A glycine, with no side chain to cover its backbone, sits in a loop just past the end of a helix in the chaperone modulatory protein CbpM from Gammaproteobacteria. That loop and the nearby helical surface, a mix of acidic and hydrophobic residues, formed the site for a designed nanobody. All structures and binding effects described here were predicted by computation, and none was measured in a laboratory.

Target sequence: MDIHITLQEVCSSTGLSRETVIDIVDHGIVEPQGDRPELWRFDDQCLCIVQRARRLREDLELNWQGIALVIELLEHRDRLKTENEALLRRLQRFDSHQS

Starting nanobody: QVQLVESGGGPVEAGGSLRLSCAASGRTFSLLNMAWFRQAPGKEREFLSVLSWITGRTSIADSVKGRFTMSRDPAKITVYLQMNGLKPEDTAVYYCAASTQPRLVAGRRPRYYADWGQGTQVTVSS

Backbone model:
Amino acid sequence: MDIHITLQEVCSSTGLSRETVIDIVDHGIVEPQGDRPELWRFDDQCLCIVQRARRLREDLELNWQGIALVIELLEHRDRLKTENEALLRRLQRFDSHQS
Amino acid sequence: QVQLVESGGGPVEAGGSLRLSCAASGRTFSLLNMAWFRQAPGKEREFLSVLSWITGRTSIADSVKGRFTMSRDPAKITVYLQMNGLKPEDTAVYYCAASTQPRLVAGRRPRYYADWGQGTQVTVSS
């Protein structure tokens, strides 16, 4: 269920070179467990983010710093969306109990 | 390059409170994260808190969660560290750091910060 895959397995899964995955980690796009590349362990979220970083690189020709910014903003947008949906549900329950 | 000036340190009795300030100036347009670290004598720098300028989100180290709070004033390009319930083990030099690295999750490591303040001493007496 939980995935804890190695750098080699990330490379195999994504088609990215070892150097490219190291660049992604060095730019803070993901933070795997482990002190150095041979000890890194990537979970499901890390793998998803690496795949998104690859697509952004390929499709928009962004540098890694730009990709890191896009990913940060997308995660923030998703948190705001979740919060907004929760607030709307609370407001709708209040309105349905309107006195 | 960003210049960082910390202030608000000093002596305080155990159980007391202090608010540290760090004003950023210079090339602040691309500033994305600001953080607080501290360093006690003979120890490595310890991460305390990071704030994202683009989102306003913060992350606080577990060791000080509930006692320390980070906030900002965007008009002054200044961040604050509110420290409550201070203990003698909080005695350290407190440093402000700034980065163009946008990822909040990366902000715990000192190597991600290019610009550092000179530090402000906090001394908590028993």

Numbering is sequential along each chain and follows no antibody scheme. In the starting model, the nanobody's CDR3 covered that glycine, target Gly28, and reached the helix carrying target Gln65 to Glu75. CDR2 lay farther along, against target Leu73, His76 and Arg79. Each trial made substitutions in the best nanobody so far, the parent sequence, and was compared with it.

## Trial 1: positions 104 and 112

Changing leucine 104 to arginine and tyrosine 112 to glycine sharply decreased predicted affinity, and the pair was discarded. Leu104 had hydrogen-bonded through its backbone to target Glu72, while Tyr112 grazed target Val25, Asp26 and Gly28. The variant could not be placed reliably, and neither substitution could be blamed alone.

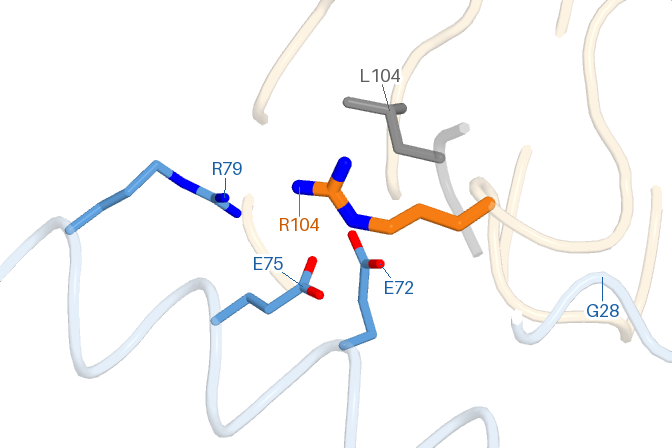
Leucine 104 to arginine, overlaid on the parent's pose, with the old side chain gray, the new one orange and target Gly28, Glu72, Glu75 and Arg79 blue. Dashes in these pictures mark polar contacts in a single prediction; some don't hold up in repeat predictions, and the text doesn't count them.

## Trial 2: position 32

Leucine 32 to tyrosine left predicted affinity about the same and was not kept. In CDR1, the leucine had only brushed target Leu69. The larger ring also reached target Gln65, but both contacts were glancing, probably too light to matter.

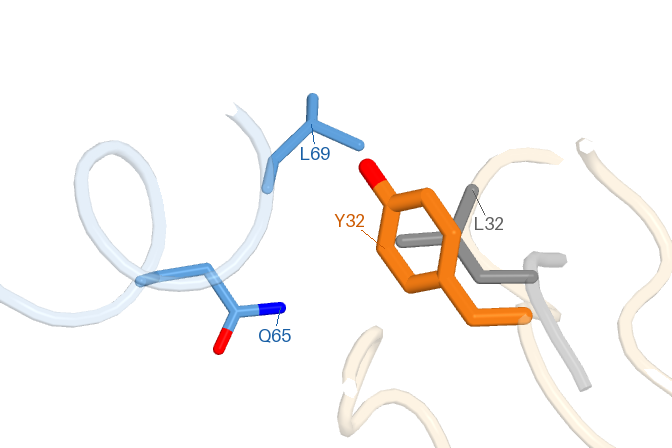
Leucine 32 to tyrosine, beside target Gln65 and Leu69.

## Trial 3: position 112

Tyrosine 112 to phenylalanine increased predicted affinity and entered the parent sequence. Where the tyrosine had skimmed the surface, this CDR3 ring now packed against target Asp26, His27 and Gly28. Removing the hydroxyl, which needs water or a polar partner, probably let the ring settle against the end of the helix.

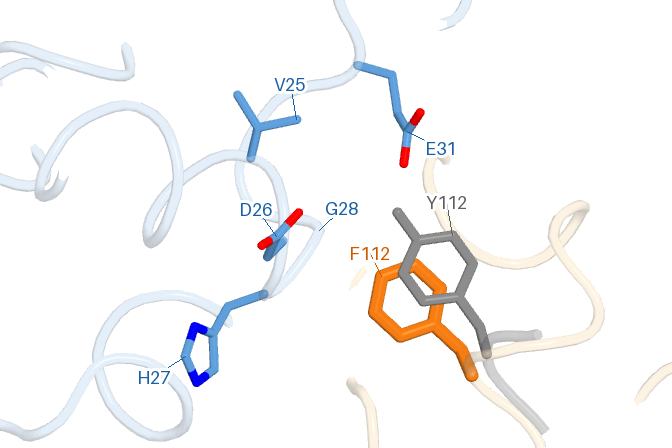
Tyrosine 112 to phenylalanine, with target Val25, Asp26, His27 and Gly28.

## Trial 4: position 54

With isoleucine 54 to valine, the design ranked level with the parent sequence, which was retained. Both branched hydrophobic side chains rested on target Leu73, suggesting that isoleucine's extra carbon added little to this CDR2 contact.

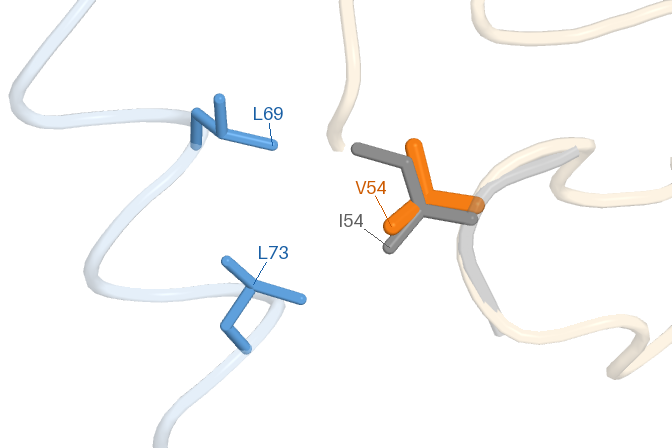
Isoleucine 54 to valine, near target Leu69 and Leu73.

## Trial 5: positions 102 and 109

Proline 102 to serine with arginine 109 to histidine was predicted to weaken binding greatly and was dropped. Pro102 had lain against target Ala68 and Leu69; the serine kept Leu69 and hydrogen-bonded to its backbone, but lost Ala68. His109 touched and hydrogen-bonded to target Glu31 in place of the arginine's salt bridge. Losing proline's rigidity and packing may have been costly, although the lost charge could also have contributed.

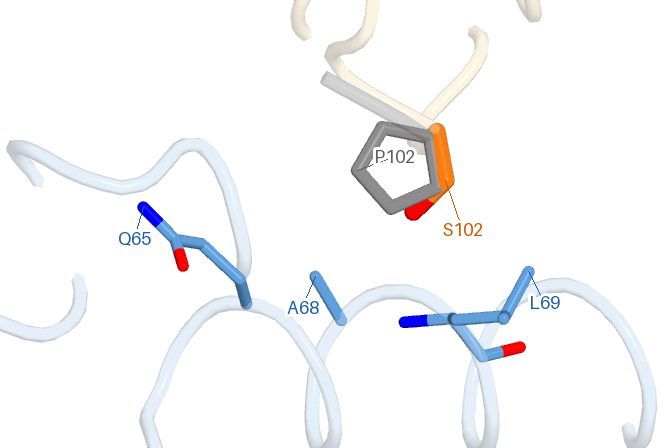
Proline 102 to serine, with target Gln65, Ala68 and Leu69.

## Trial 6: position 103

Arginine 103 to valine ranked far lower and was rejected. This CDR3 arginine had packed along target Gly28, Ile29, Ala68 and Glu72, hydrogen-bonded to the Ile29 backbone and formed salt bridges with Glu72 and Glu75. Valine has neither the reach nor the charge to link loop and helix this way, which probably explains why no dependable pose emerged.

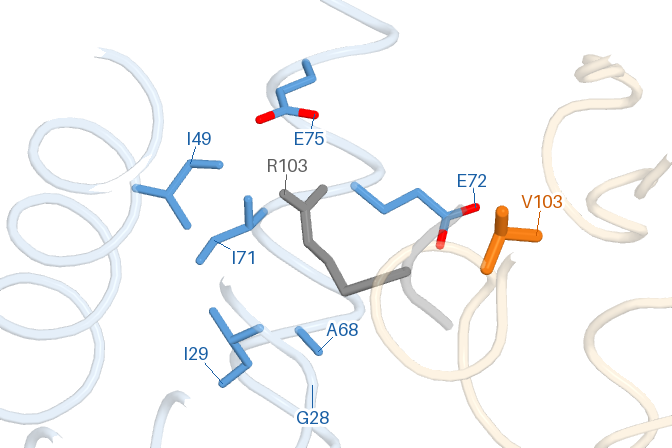
Arginine 103 to valine, among target Gly28, Ile29, Ala68, Glu72 and Glu75.

## Trial 7: positions 101 and 103

Glutamine 101 to leucine and arginine 103 to threonine together decreased predicted affinity steeply, so neither was kept. Gln101 had made only faint contact with target His27 and Gly28, and the variant's placement was uncertain. Given the valine result, losing the arginine was the likelier cause.

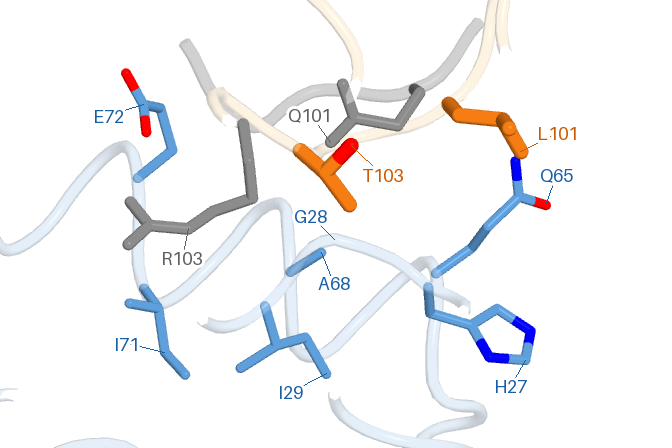
Arginine 103 to threonine and glutamine 101 to leucine, overlaid on the parent's pose near target His27, Gly28, Ile29 and Glu72.

## Trial 8: positions 104 and 112

Leucine 104 to isoleucine with phenylalanine 112 to histidine made no clear difference to the ranking, and the parent sequence stood. Ile104 preserved the backbone hydrogen bond to target Glu72 and added packing there. His112 exchanged the ring's packing for a hydrogen bond to target Glu31, which also gained a salt bridge from binder Arg111. Gains and losses may have cancelled.

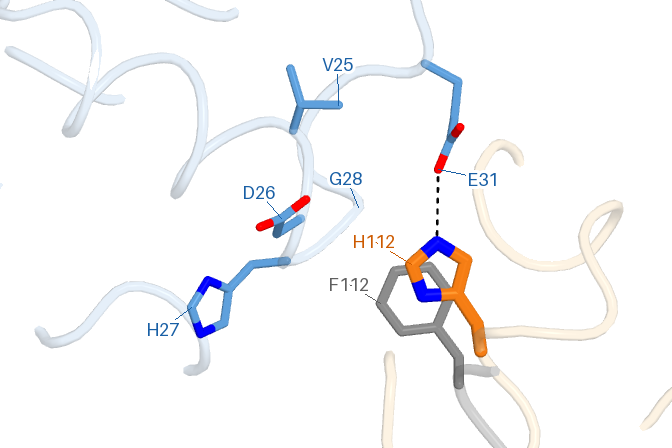
Phenylalanine 112 to histidine, with target Asp26, His27, Gly28 and Glu31.

## Trial 9: positions 32 and 109

Leucine 32 to tyrosine with arginine 109 to asparagine was predicted to strengthen binding, and both were carried forward. Tyr32 leaned on target Leu69, where the leucine had held no lasting contact. Asn109 gave up the salt bridge to target Glu31, while binder Arg111 gained a hydrogen bond to the target Val25 backbone. Tyr32 alone had been neutral in an earlier parent, so the gain may have depended on Asn109 or on the combination.

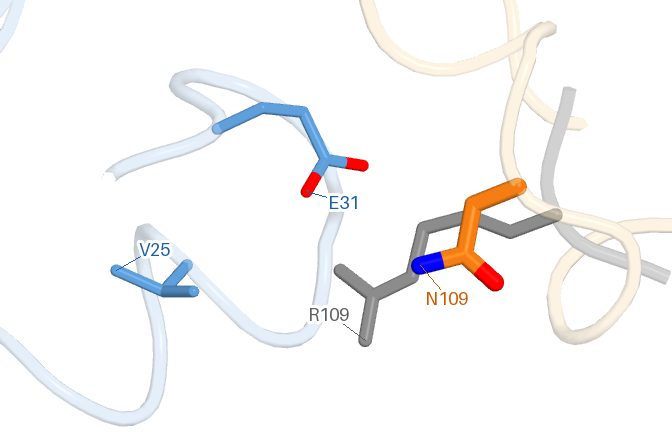
Arginine 109 to asparagine, near target Val25 and Glu31.

## Trial 10: position 112

Returning phenylalanine 112 to tyrosine decreased predicted affinity, so phenylalanine stayed. The tyrosine still contacted target Asp26 and Gly28 but no longer packed against His27. It hydrogen-bonded to the target Val25 backbone as binder Arg111 lost its own bond there, apparently trading one hydrogen bond for another at the expense of packing.

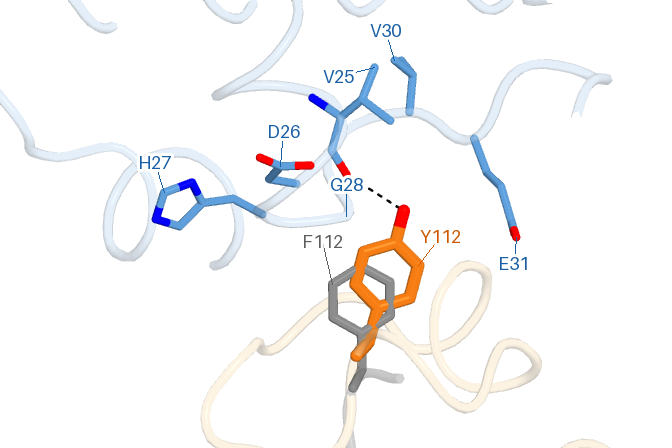
Phenylalanine 112 to tyrosine, with target Val25, Asp26, His27 and Gly28.

## Trial 11: positions 54 and 103

Combining isoleucine 54 to arginine with arginine 103 to threonine ranked far lower, and the variant was set aside. It had no convincing pose. Losing Arg103's salt bridges could have been enough, though a charge where Ile54 had met hydrophobic target Leu73 may have added to the cost.

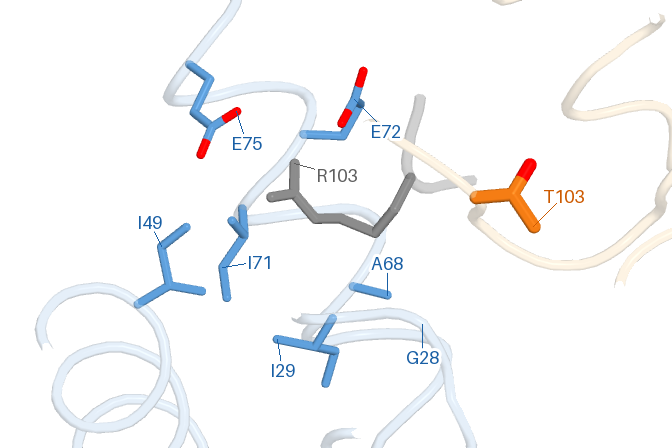
Arginine 103 to threonine, overlaid on the parent's pose among target Ile29, Ile71, Glu72 and Glu75.

## Trial 12: positions 100 and 106

Threonine 100 to tyrosine plus alanine 106 to isoleucine greatly decreased predicted affinity and was not adopted. Tyr100 retained the backbone hydrogen bond to target Gln65, while Ile106 kept alanine's contact with target Gly28 but not Glu31. Binder Phe112 also came away from target Asp26 and His27, and binder Arg111 lost its bond to target Val25. Extra bulk at either position may have displaced this part of CDR3.

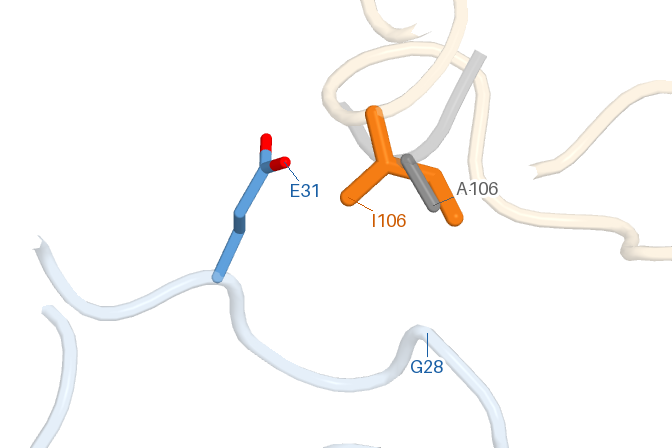
Alanine 106 to isoleucine, beside target Gly28 and Glu31.

## Trial 13: position 103

Arginine 103 to glycine was predicted to weaken binding severely and was discarded. The side chain that had paired with target Glu72 and Glu75 was gone, and no trustworthy pose remained. Because valine had also fared badly, the missing arginine was a simpler explanation than glycine's flexibility.

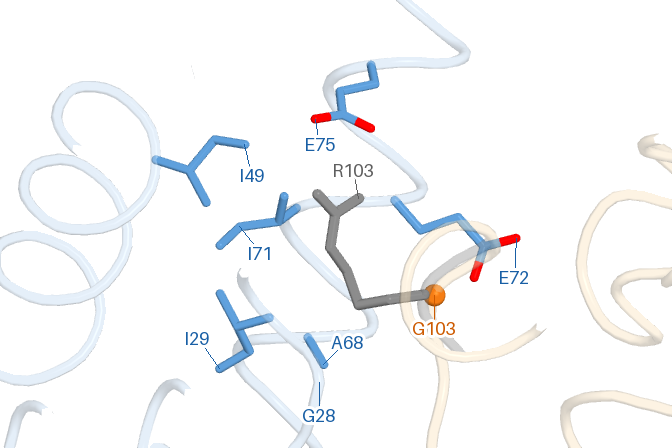
Arginine 103 to glycine, with target Ile29, Ala68, Ile71, Glu72 and Glu75.

## Trial 14: positions 53 and 55

Tryptophan 53 to leucine and threonine 55 to serine, both in CDR2, ranked higher together and gave the new parent sequence. Neither residue at 53 engaged the target steadily, and serine lay against target His76 as threonine had. Binder Arg111 lost a salt bridge to target Asp26. These contacts did not explain the gain.

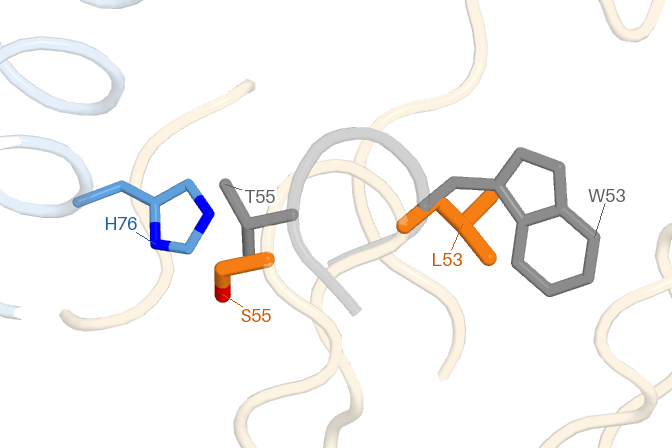
Threonine 55 to serine and tryptophan 53 to leucine, with target His76.

## Trial 15: positions 55 and 112

With serine 55 to threonine and phenylalanine 112 to tyrosine, predicted affinity decreased, and the parent sequence was retained. Thr55 stayed on target His76, while Tyr112 again bonded to the target Val25 backbone and lost the packing on His27. Binder Arg111 exchanged its links to target Val25 and Glu31 for a salt bridge with Asp26, and binder Ala106 left Glu31. New contacts from binder Arg57 to target His76 and binder Asn109 to target Glu31 evidently did not compensate. Trial 10 made the tyrosine the likelier cause.

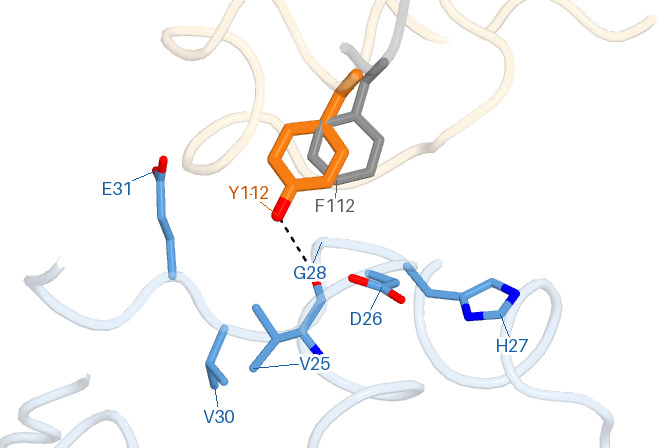
Phenylalanine 112 to tyrosine, near target Val25, Asp26, His27 and Glu31.

## Trial 16: positions 57 and 103

Arginine 57 to asparagine with arginine 103 to histidine ranked far lower and was rejected. Arg57 had rested against target Arg79, so replacing it might have eased charge repulsion, but the variant had no reliable pose to show this. Histidine, shorter and mostly neutral, probably could not replace Arg103 at the target glutamates.

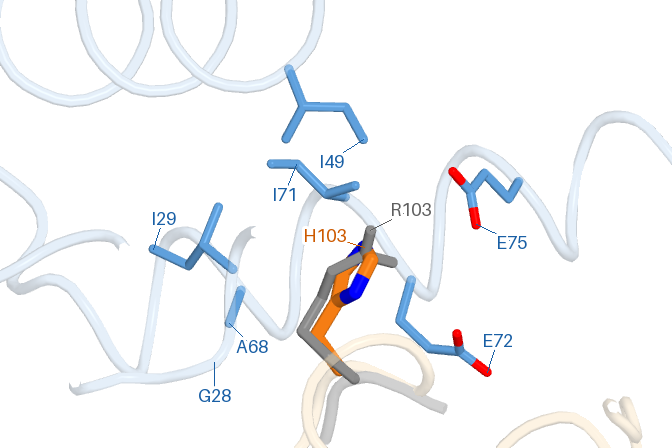
Arginine 103 to histidine, among target Gly28, Ile29, Ile71, Glu72 and Glu75.

## The final design

The best design came from trial 14 and differed from the start at Tyr32, Leu53, Ser55, Asn109 and Phe112. It ranked far higher than the starting nanobody, with moderate confidence in its predicted interface.

Final nanobody: QVQLVESGGGPVEAGGSLRLSCAASGRTFSLYNMAWFRQAPGKEREFLSVLSLISGRTSIADSVKGRFTMSRDPAKITVYLQMNGLKPEDTAVYYCAASTQPRLVAGRNPRFYADWGQGTQVTVSS

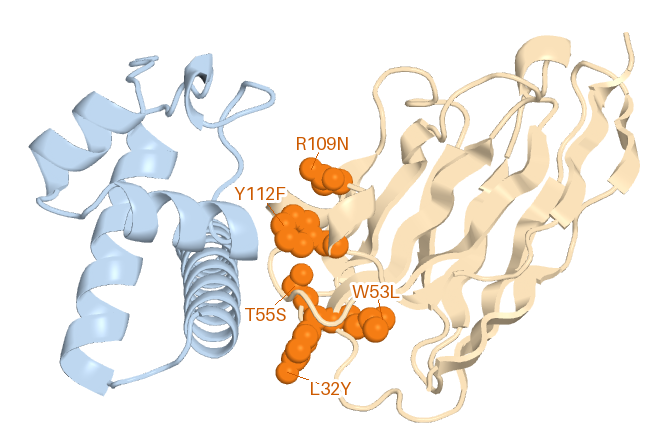
The whole final complex, with the target pale blue, the binder pale orange and side chains that differ from the start as orange spheres.

## What the predictions favored

Above all, the predictions favored arginine at binder position 103, long enough to lie along the target's Gly28 loop and charged to pair with Glu72 and Glu75. Every variant lacking it ranked far lower. At binder position 112, they preferred phenylalanine to tyrosine against target Asp26, His27 and Gly28; histidine held level in its only test, alongside Ile104.

Binder positions 100 and 104 supplied backbone hydrogen bonds to target Gln65 and Glu72, with compact Pro102 and Ala106 packing nearby. Either isoleucine or valine at binder position 54 suited target Leu73. Tyr32, on target Leu69, was favored together with Asn109, as was Ser55, on target His76, together with Leu53.

The predictions argued against replacing Arg103 or restoring the hydroxyl at 112. On the evidence of paired substitutions only, they also disfavored added bulk at 100 and 106, Ser102 with His109, and Arg104 with Gly112.